Reading mutations in an antibody against a DUF4351 protein

The surface this binder covers is mostly helical, with isoleucine, valine and tyrosine side chains set among charged ones. It belongs to a DUF4351 domain-containing protein from Clostridiaceae, and the binder is an antibody Fv with a heavy and a light chain. All structures and outcomes here are computed, and none is confirmed by experiment.

Target sequence: MTEVGKMIRDDGVREGMEKGIEKGIEKGIEKGIEKGKAELLVKQLTKKFGNLSEEYENKIMKLSDRVLDIISIDIFELESLDELDKYF

Starting binder: VH: QVQLVQSGAEVKKPGSSVKVSCKASGYTLPVIETHWVRQAPGQGLEWIGVIFLNRLIPAYNQKFKGRATITADKSTSTAYMELSSLRSEDTAVYYCARYEYGGLPEDEDEVVWGQGTLVTVSS VL: QIQLTQSPSSLSASVGDRVTITCSASSSSLNVYWYQQKPGKAPKAWIYKISNLMSGVPSRFSGSGSGTDYTLTISSLQPEDFATYYCQQHLGPLSTFGGGTKVEIK

Predicted complex (target, then binder):
Amino acid sequence: MTEVGKMIRDDGVREGMEKGIEKGIEKGIEKGIEKGKAELLVKQLTKKFGNLSEEYENKIMKLSDRVLDIISIDIFELESLDELDKYF
Amino acid sequence: QVQLVQSGAEVKKPGSSVKVSCKASGYTLPVIETHWVRQAPGQGLEWIGVIFLNRLIPAYNQKFKGRATITADKSTSTAYMELSSLRSEDTAVYYCARYEYGGLPEDEDEVVWGQGTLVTVSS
Amino acid sequence: QIQLTQSPSSLSASVGDRVTITCSASSSSLNVYWYQQKPGKAPKAWIYKISNLMSGVPSRFSGSGSGTDYTLTISSLQPEDFATYYCQQHLGPLSTFGGGTKVEIK
């Protein structure tokens, strides 16, 4: 391999690593936001309906950001915890 | 795959109303939004509003509050958008777009658009 | 009301060029989508949740961003990428689209 060819390859590896780190940080922030929203929603549901079962809490903690938002939009119309089953 | 079929093109006079329908072939995921979006000739996409199908709750772009009404009938898998007090500026292709979510962050969102409904407002 | 400013409004580039389209929002959200629209067709979802490619989208496309700034990048422009691209942000019950970026191939 020529010296120029090695330099081009090494620059490509460095650029690929930097992009991978940036994407990893972005994904970490997204997961943190989802976790925070889920924790807040669990608190809101607990205030409205009383303590959630471990099963419901675990399911809520796994929900995506958008589904958490939609439950939060619907929460004042929910009449029982059983209605959460339609979101899973 | 979900397919959305919209009602046919309409020609309307100023001051009248139009109601566009959007029928889905089915639902595949538990959480569903149906959005309405329009595109005037040569222009960009403009969001009109949404209906959240789990509880049939609508929300609207402020520009269209008072003129737009979005509803759905779960028994027929059909969403509707009605726009009243039509003006020539309302001439556009009207689209429905359905967003379906599986719940888990790793699940791919399903986003499907109807074919569009041309609404022409002229005297 | 959500504000979503997309730039540039149009661009012209050669096959093989790197193309970057930006959207700046008035508020942050994870629910940012990108759409490709070809003339006479309904838009197609291209990228969901800022950076995830829809199935069938070529790997030369990427999305990134955080906070209020989002980008769509085409690493090596191809002739089939001629289209108008839109960003969309959901924020709670509301949504909005960017003004669009028309990409023309030289």

Residues are numbered sequentially along each chain, not by an antibody numbering scheme.

Does heavy P30D, in CDR-H1, give better predicted affinity than the starting design has? No, predicted affinity is poorer. Heavy P30 only grazes target K86, Y87 and F88, and with aspartate the binder has no reliably modelled position. Such light contacts do not explain the loss.

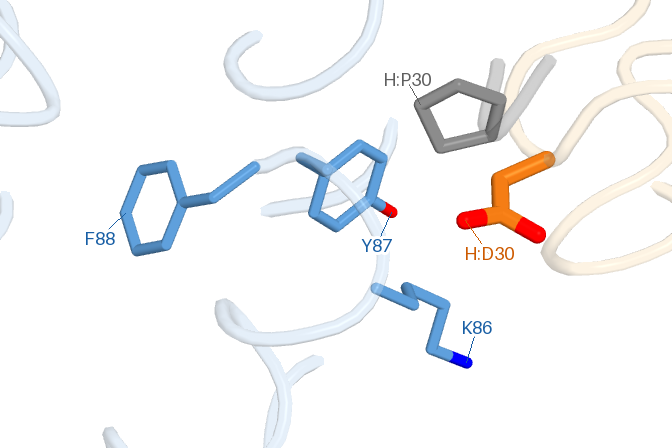
Heavy P30D near target K86, Y87 and F88, with the old side chain in gray, the new one in orange and the target residues in blue. Throughout, dashed lines are the polar contacts of just the one model drawn; the discussion ignores those that don't recur across predictions.

Should heavy P30V be expected to gain binding? No, it is predicted to lose binding, and the complex is again uncertain. Valine is uncharged, so charge cannot account for both results at this position. Proline's restraint on the loop may matter in the starting design, which remains the best so far.

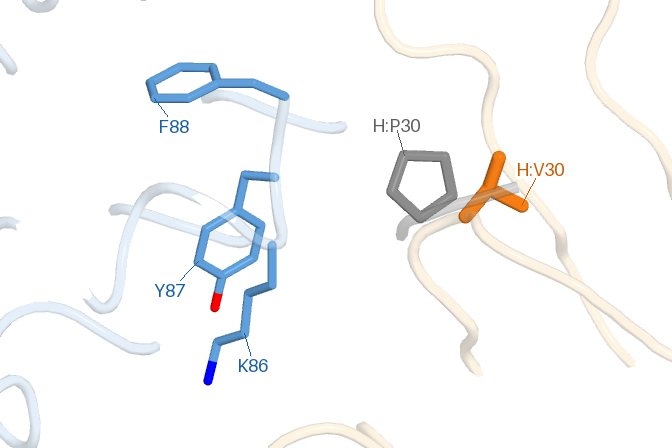
Heavy P30V near target K86, Y87 and F88.

Is light N31D, in CDR-L1, predicted to outperform the starting design? No, it underperforms. Light N31 forms a hydrogen bond with target D65 and rests against target R66. The candidate cannot be placed with confidence, but aspartate lacks asparagine's donor group and would put a negative charge beside target D65, a plausible source of repulsion.

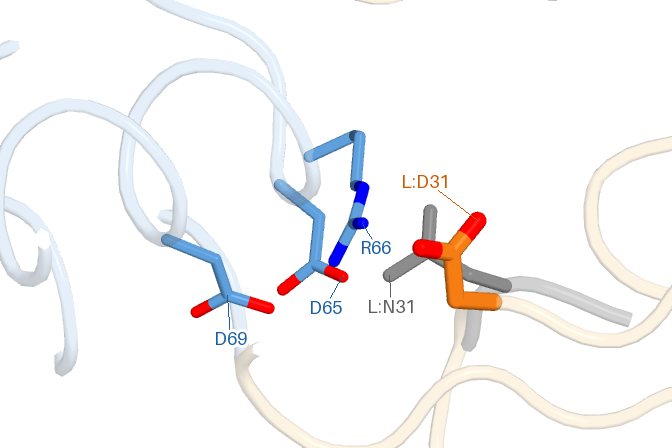
Light N31D near target D65, R66 and D69.

Does light H90L, in CDR-L3, improve predicted affinity? Yes, and this candidate becomes the best design so far. Histidine and leucine both lie against target R66, so the contact partner is unchanged. Arginine has a hydrocarbon stem as well as a charged tip, and a nonpolar side chain of leucine's shape may fit alongside it more comfortably.

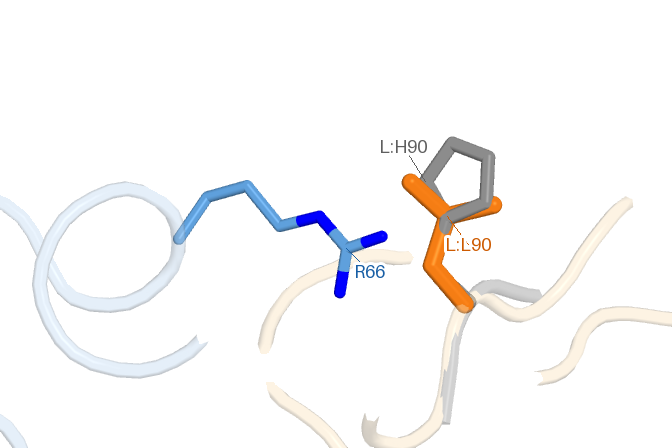
Light H90L beside target R66.

With leucine carried forward, should light L90F count as a gain in modelled binding? No, it loses a great deal, and leucine stays. Phenylalanine still meets target R66, but heavy I57 loses contact with target D74, and heavy Y101 with target V67. These changes on the other antibody chain suggest that the larger ring shifts how the whole binder sits.

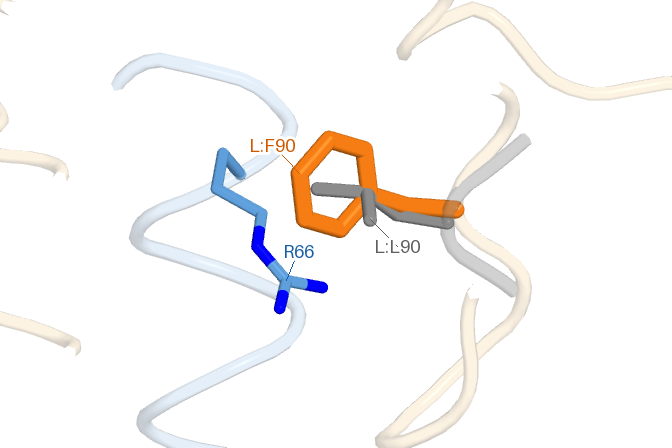
Light L90F beside target R66.

Is it fair to say that heavy G103P, in CDR-H3, outperforms the best design so far in predicted binding? Yes, and it is carried forward with light H90L. Proline retains glycine's backbone-to-backbone hydrogen bond with target S64 and adds contact with target F88. A second hydrogen bond to target S64 disappears, as does the contact between heavy Y101 and target V67. The new packing, perhaps helped by a stiffer loop, seems to outweigh those losses.

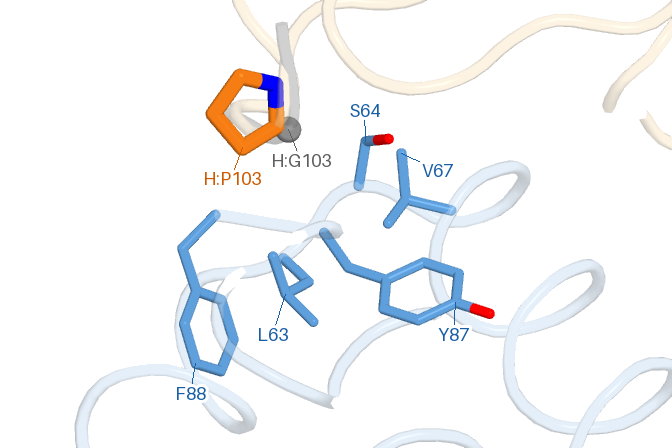
Heavy G103P among target L63, S64, V67, Y87 and F88.

Does heavy E33Q, in CDR-H1, give better predicted affinity? No, far poorer. Heavy E33 makes a salt bridge with target R66 and touches target I70, whereas the glutamine candidate has no dependable binding arrangement. Glutamine is almost the same size as glutamate but neutral, which points to the negative charge as the important feature.

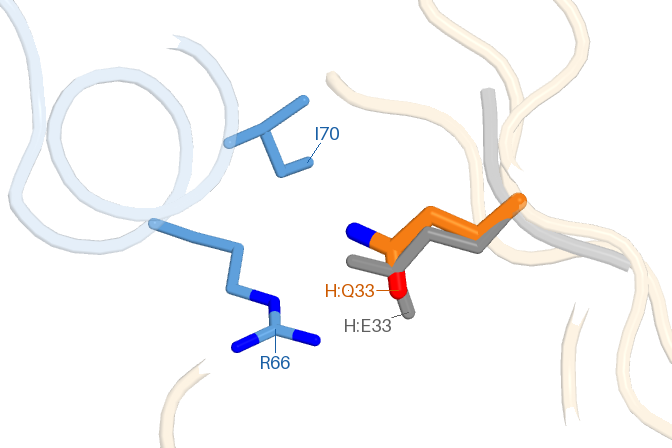
Heavy E33Q laid onto the earlier design's pose, near target R66 and I70.

Should heavy F52W, in CDR-H2, be expected to gain binding? No, it is predicted to lose binding. Either ring covers target I70 and I73, and with tryptophan heavy R55 even gains a salt bridge to target D74. However, heavy N54 parts from target Y87, and heavy I57 from target I73 and D74. The extra bulk probably disturbs the loop's packing more than one salt bridge can repay.

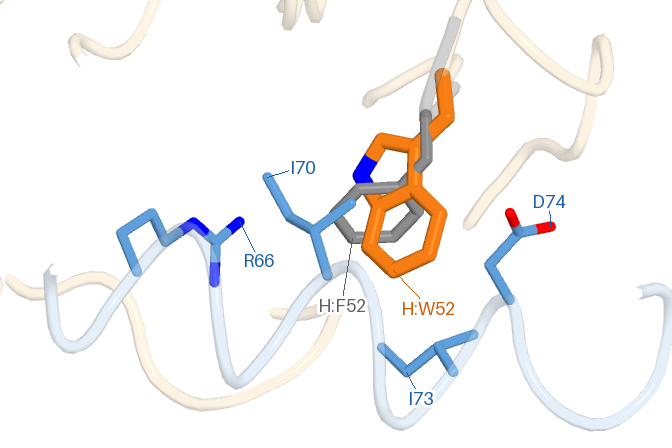
Heavy F52W near target R66, I70, I73 and D74.

Is heavy E33W predicted to outperform the best design so far? No, it underperforms by a wide margin, and no trustworthy complex emerges. Tryptophan could in principle stack on an arginine or cover an isoleucine, but it cannot replace the salt bridge to target R66. Two very different neutral residues now fare badly here, strengthening the case for charge.

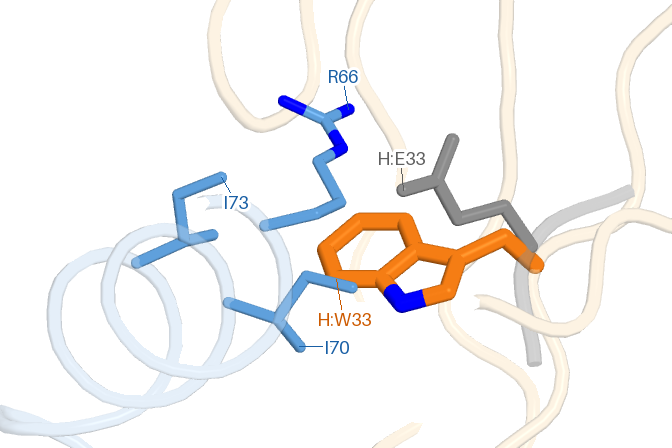
Heavy E33W laid onto the earlier design's pose, near target R66, I70 and I73.

Does heavy P30T raise predicted affinity? No, it is about equal, and proline stays. In the current design, both proline and threonine just brush target K86. Proline therefore appears replaceable here. Threonine resembles valine in shape, but valine was tested before light H90L and heavy G103P, so their different outcomes could reflect either polarity or the changed background.

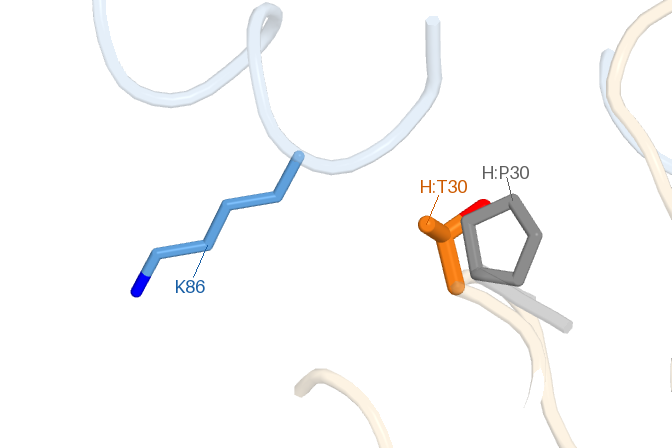
Heavy P30T beside target K86.

Should heavy I57K, in CDR-H2, count as a gain in computed binding? No, the effect is neutral, and the mutation is not kept. Isoleucine lies across target I73, D74 and E77, while lysine gives up that packing for a salt bridge with target E77. A positive charge suits this acidic patch, but the exchange appears to be an even one.

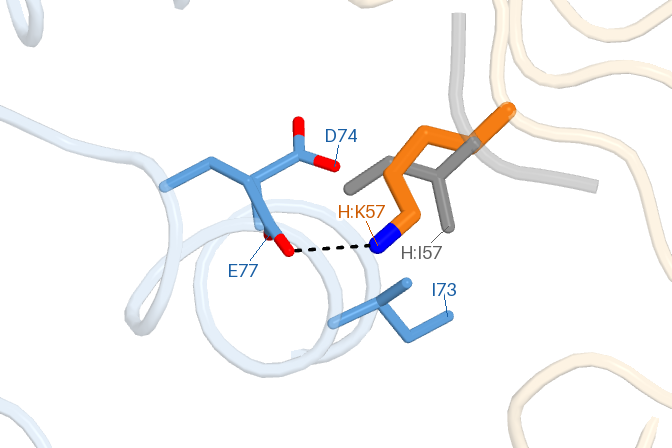
Heavy I57K near target I73, D74 and E77.

Can heavy Y101D, in CDR-H3, be said to outperform the best design so far? No, its predicted binding is far weaker. The tyrosine sits against target R66 and I70, and with aspartate the binder's placement becomes doubtful. An acid near an arginine may look attractive, but this one removes the ring's packing surface and adds charge where heavy E33 already pairs with target R66. Either could contribute to the loss.

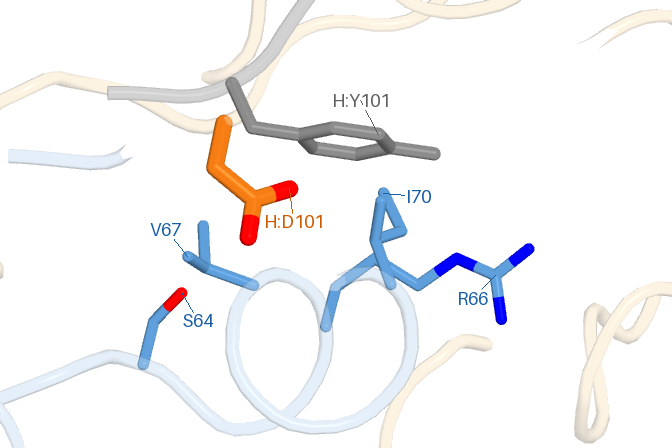
Heavy Y101D laid onto the earlier design's pose, near target S64, R66, V67 and I70.

Does heavy P30N give better modelled affinity? No, it is about the same, so proline is retained. In place of a glancing contact with target K86, asparagine makes a hydrogen bond to the backbone of target F88. A close approach between the positive charges of heavy R55 and target K86 also goes away. Both changes look helpful, so the contacts leave the flat result unexplained.

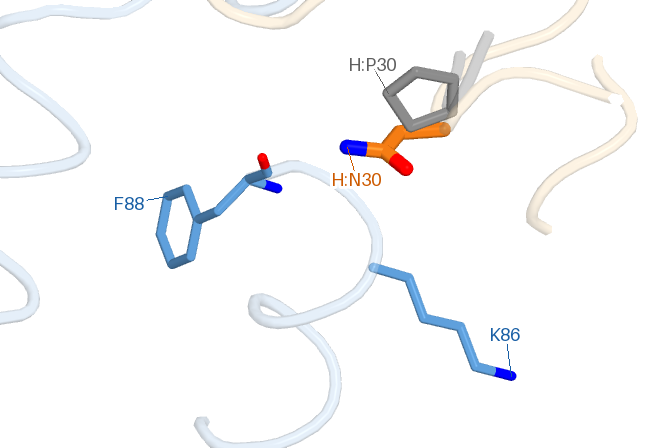
Heavy P30N near target K86 and F88.

Should heavy I57L be expected to gain binding? No, predicted binding is essentially unchanged, and isoleucine stays. Leucine keeps the contacts with target D74 and E77 but no longer reaches target I73. Together with the lysine result, this suggests that touching target I73 from this position is optional.

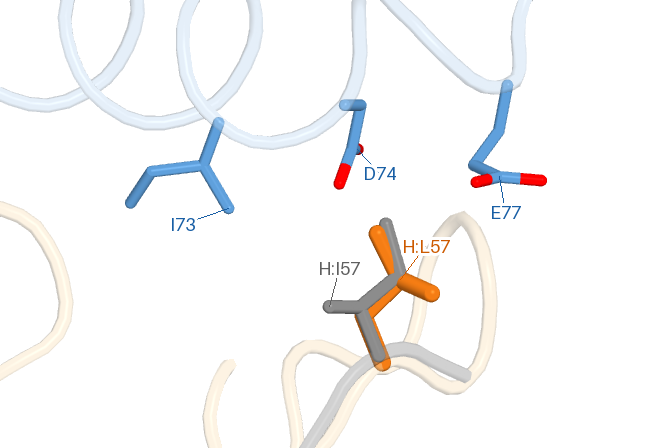
Heavy I57L near target I73, D74 and E77.

Is heavy Y101H predicted to outperform the best design so far? Yes, and the mutation is kept. Histidine stays against target R66 but gives up tyrosine's contact with target I70, and heavy E33 loses its own contact with that isoleucine. Lost contacts do not explain an improvement. One possibility, consistent with the aspartate result, is that this position favors a ring beside the arginine and accommodates a smaller one more easily.

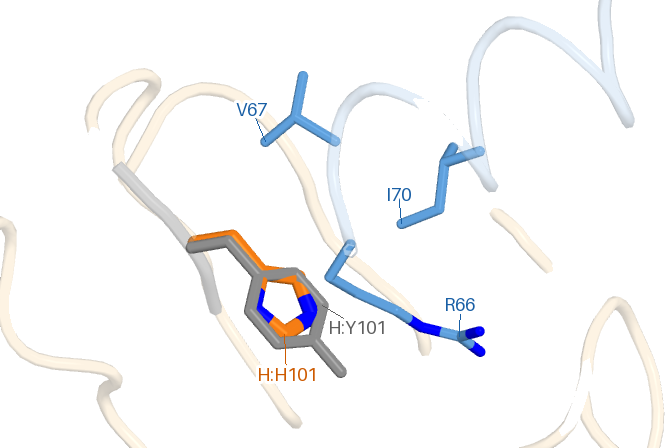
Heavy Y101H near target R66, V67 and I70.

Does heavy N54L, in CDR-H2, improve predicted affinity? No, it is about equal, and asparagine remains. Leucine preserves the contact with target Y87 and adds one with target K86. These residues lie at the end of the target sequence, where a little more nonpolar contact may be worth little.

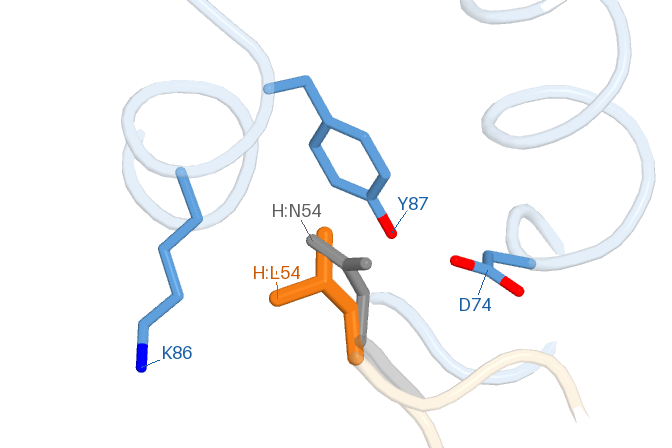
Heavy N54L near target D74, K86 and Y87.

The best design overall combines light H90L with heavy G103P/Y101H. It is predicted to bind far better than the starting design, although confidence in its modelled interface is only moderate.

Final binder: VH: QVQLVQSGAEVKKPGSSVKVSCKASGYTLPVIETHWVRQAPGQGLEWIGVIFLNRLIPAYNQKFKGRATITADKSTSTAYMELSSLRSEDTAVYYCARYEHGPLPEDEDEVVWGQGTLVTVSS VL: QIQLTQSPSSLSASVGDRVTITCSASSSSLNVYWYQQKPGKAPKAWIYKISNLMSGVPSRFSGSGSGTDYTLTISSLQPEDFATYYCQQLLGPLSTFGGGTKVEIK

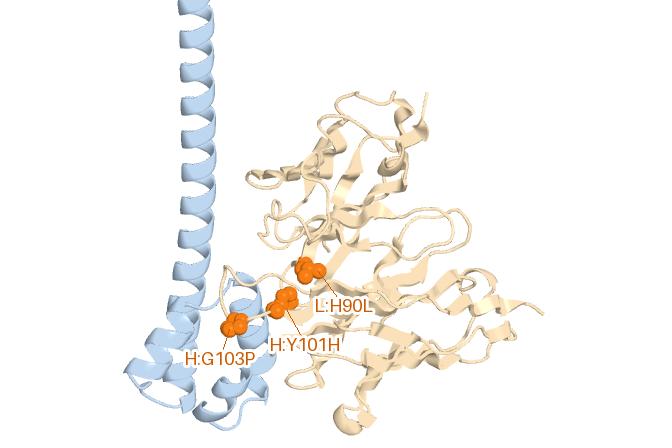
The final complex, with the target in pale blue, the binder in pale orange and the side chains of light H90L and heavy G103P/Y101H as orange spheres.

Above all, the predictions favor a binder that surrounds target R66. They favor a negative charge at heavy 33 for the salt bridge, a compact ring at heavy 101 and leucine at light 90. A backbone hydrogen bond from light G92 also reaches the arginine, while a neutral amide at light 31 touches it and bonds to target D65.

Around that center, the modelled interface covers target V67, I70 and I73 with nonpolar side chains from heavy V31, heavy F52 and light P93, and pairs heavy R55 with target E83. Proline is favored at heavy 103, next to target S64 and F88. Heavy 54 and 57 tolerate the substitutions tried, and heavy 30 accepts threonine or asparagine in an improved background, all without predicted benefit.

The predictions argue against neutralizing heavy 33, placing aspartate at light 31 or heavy 101, and adding bulk with phenylalanine at light 90 or tryptophan at heavy 52. Aspartate and valine at heavy 30 are also disfavored, at least in the starting design. On this surface, matching charge and size around the arginine appears to matter more than adding contacts.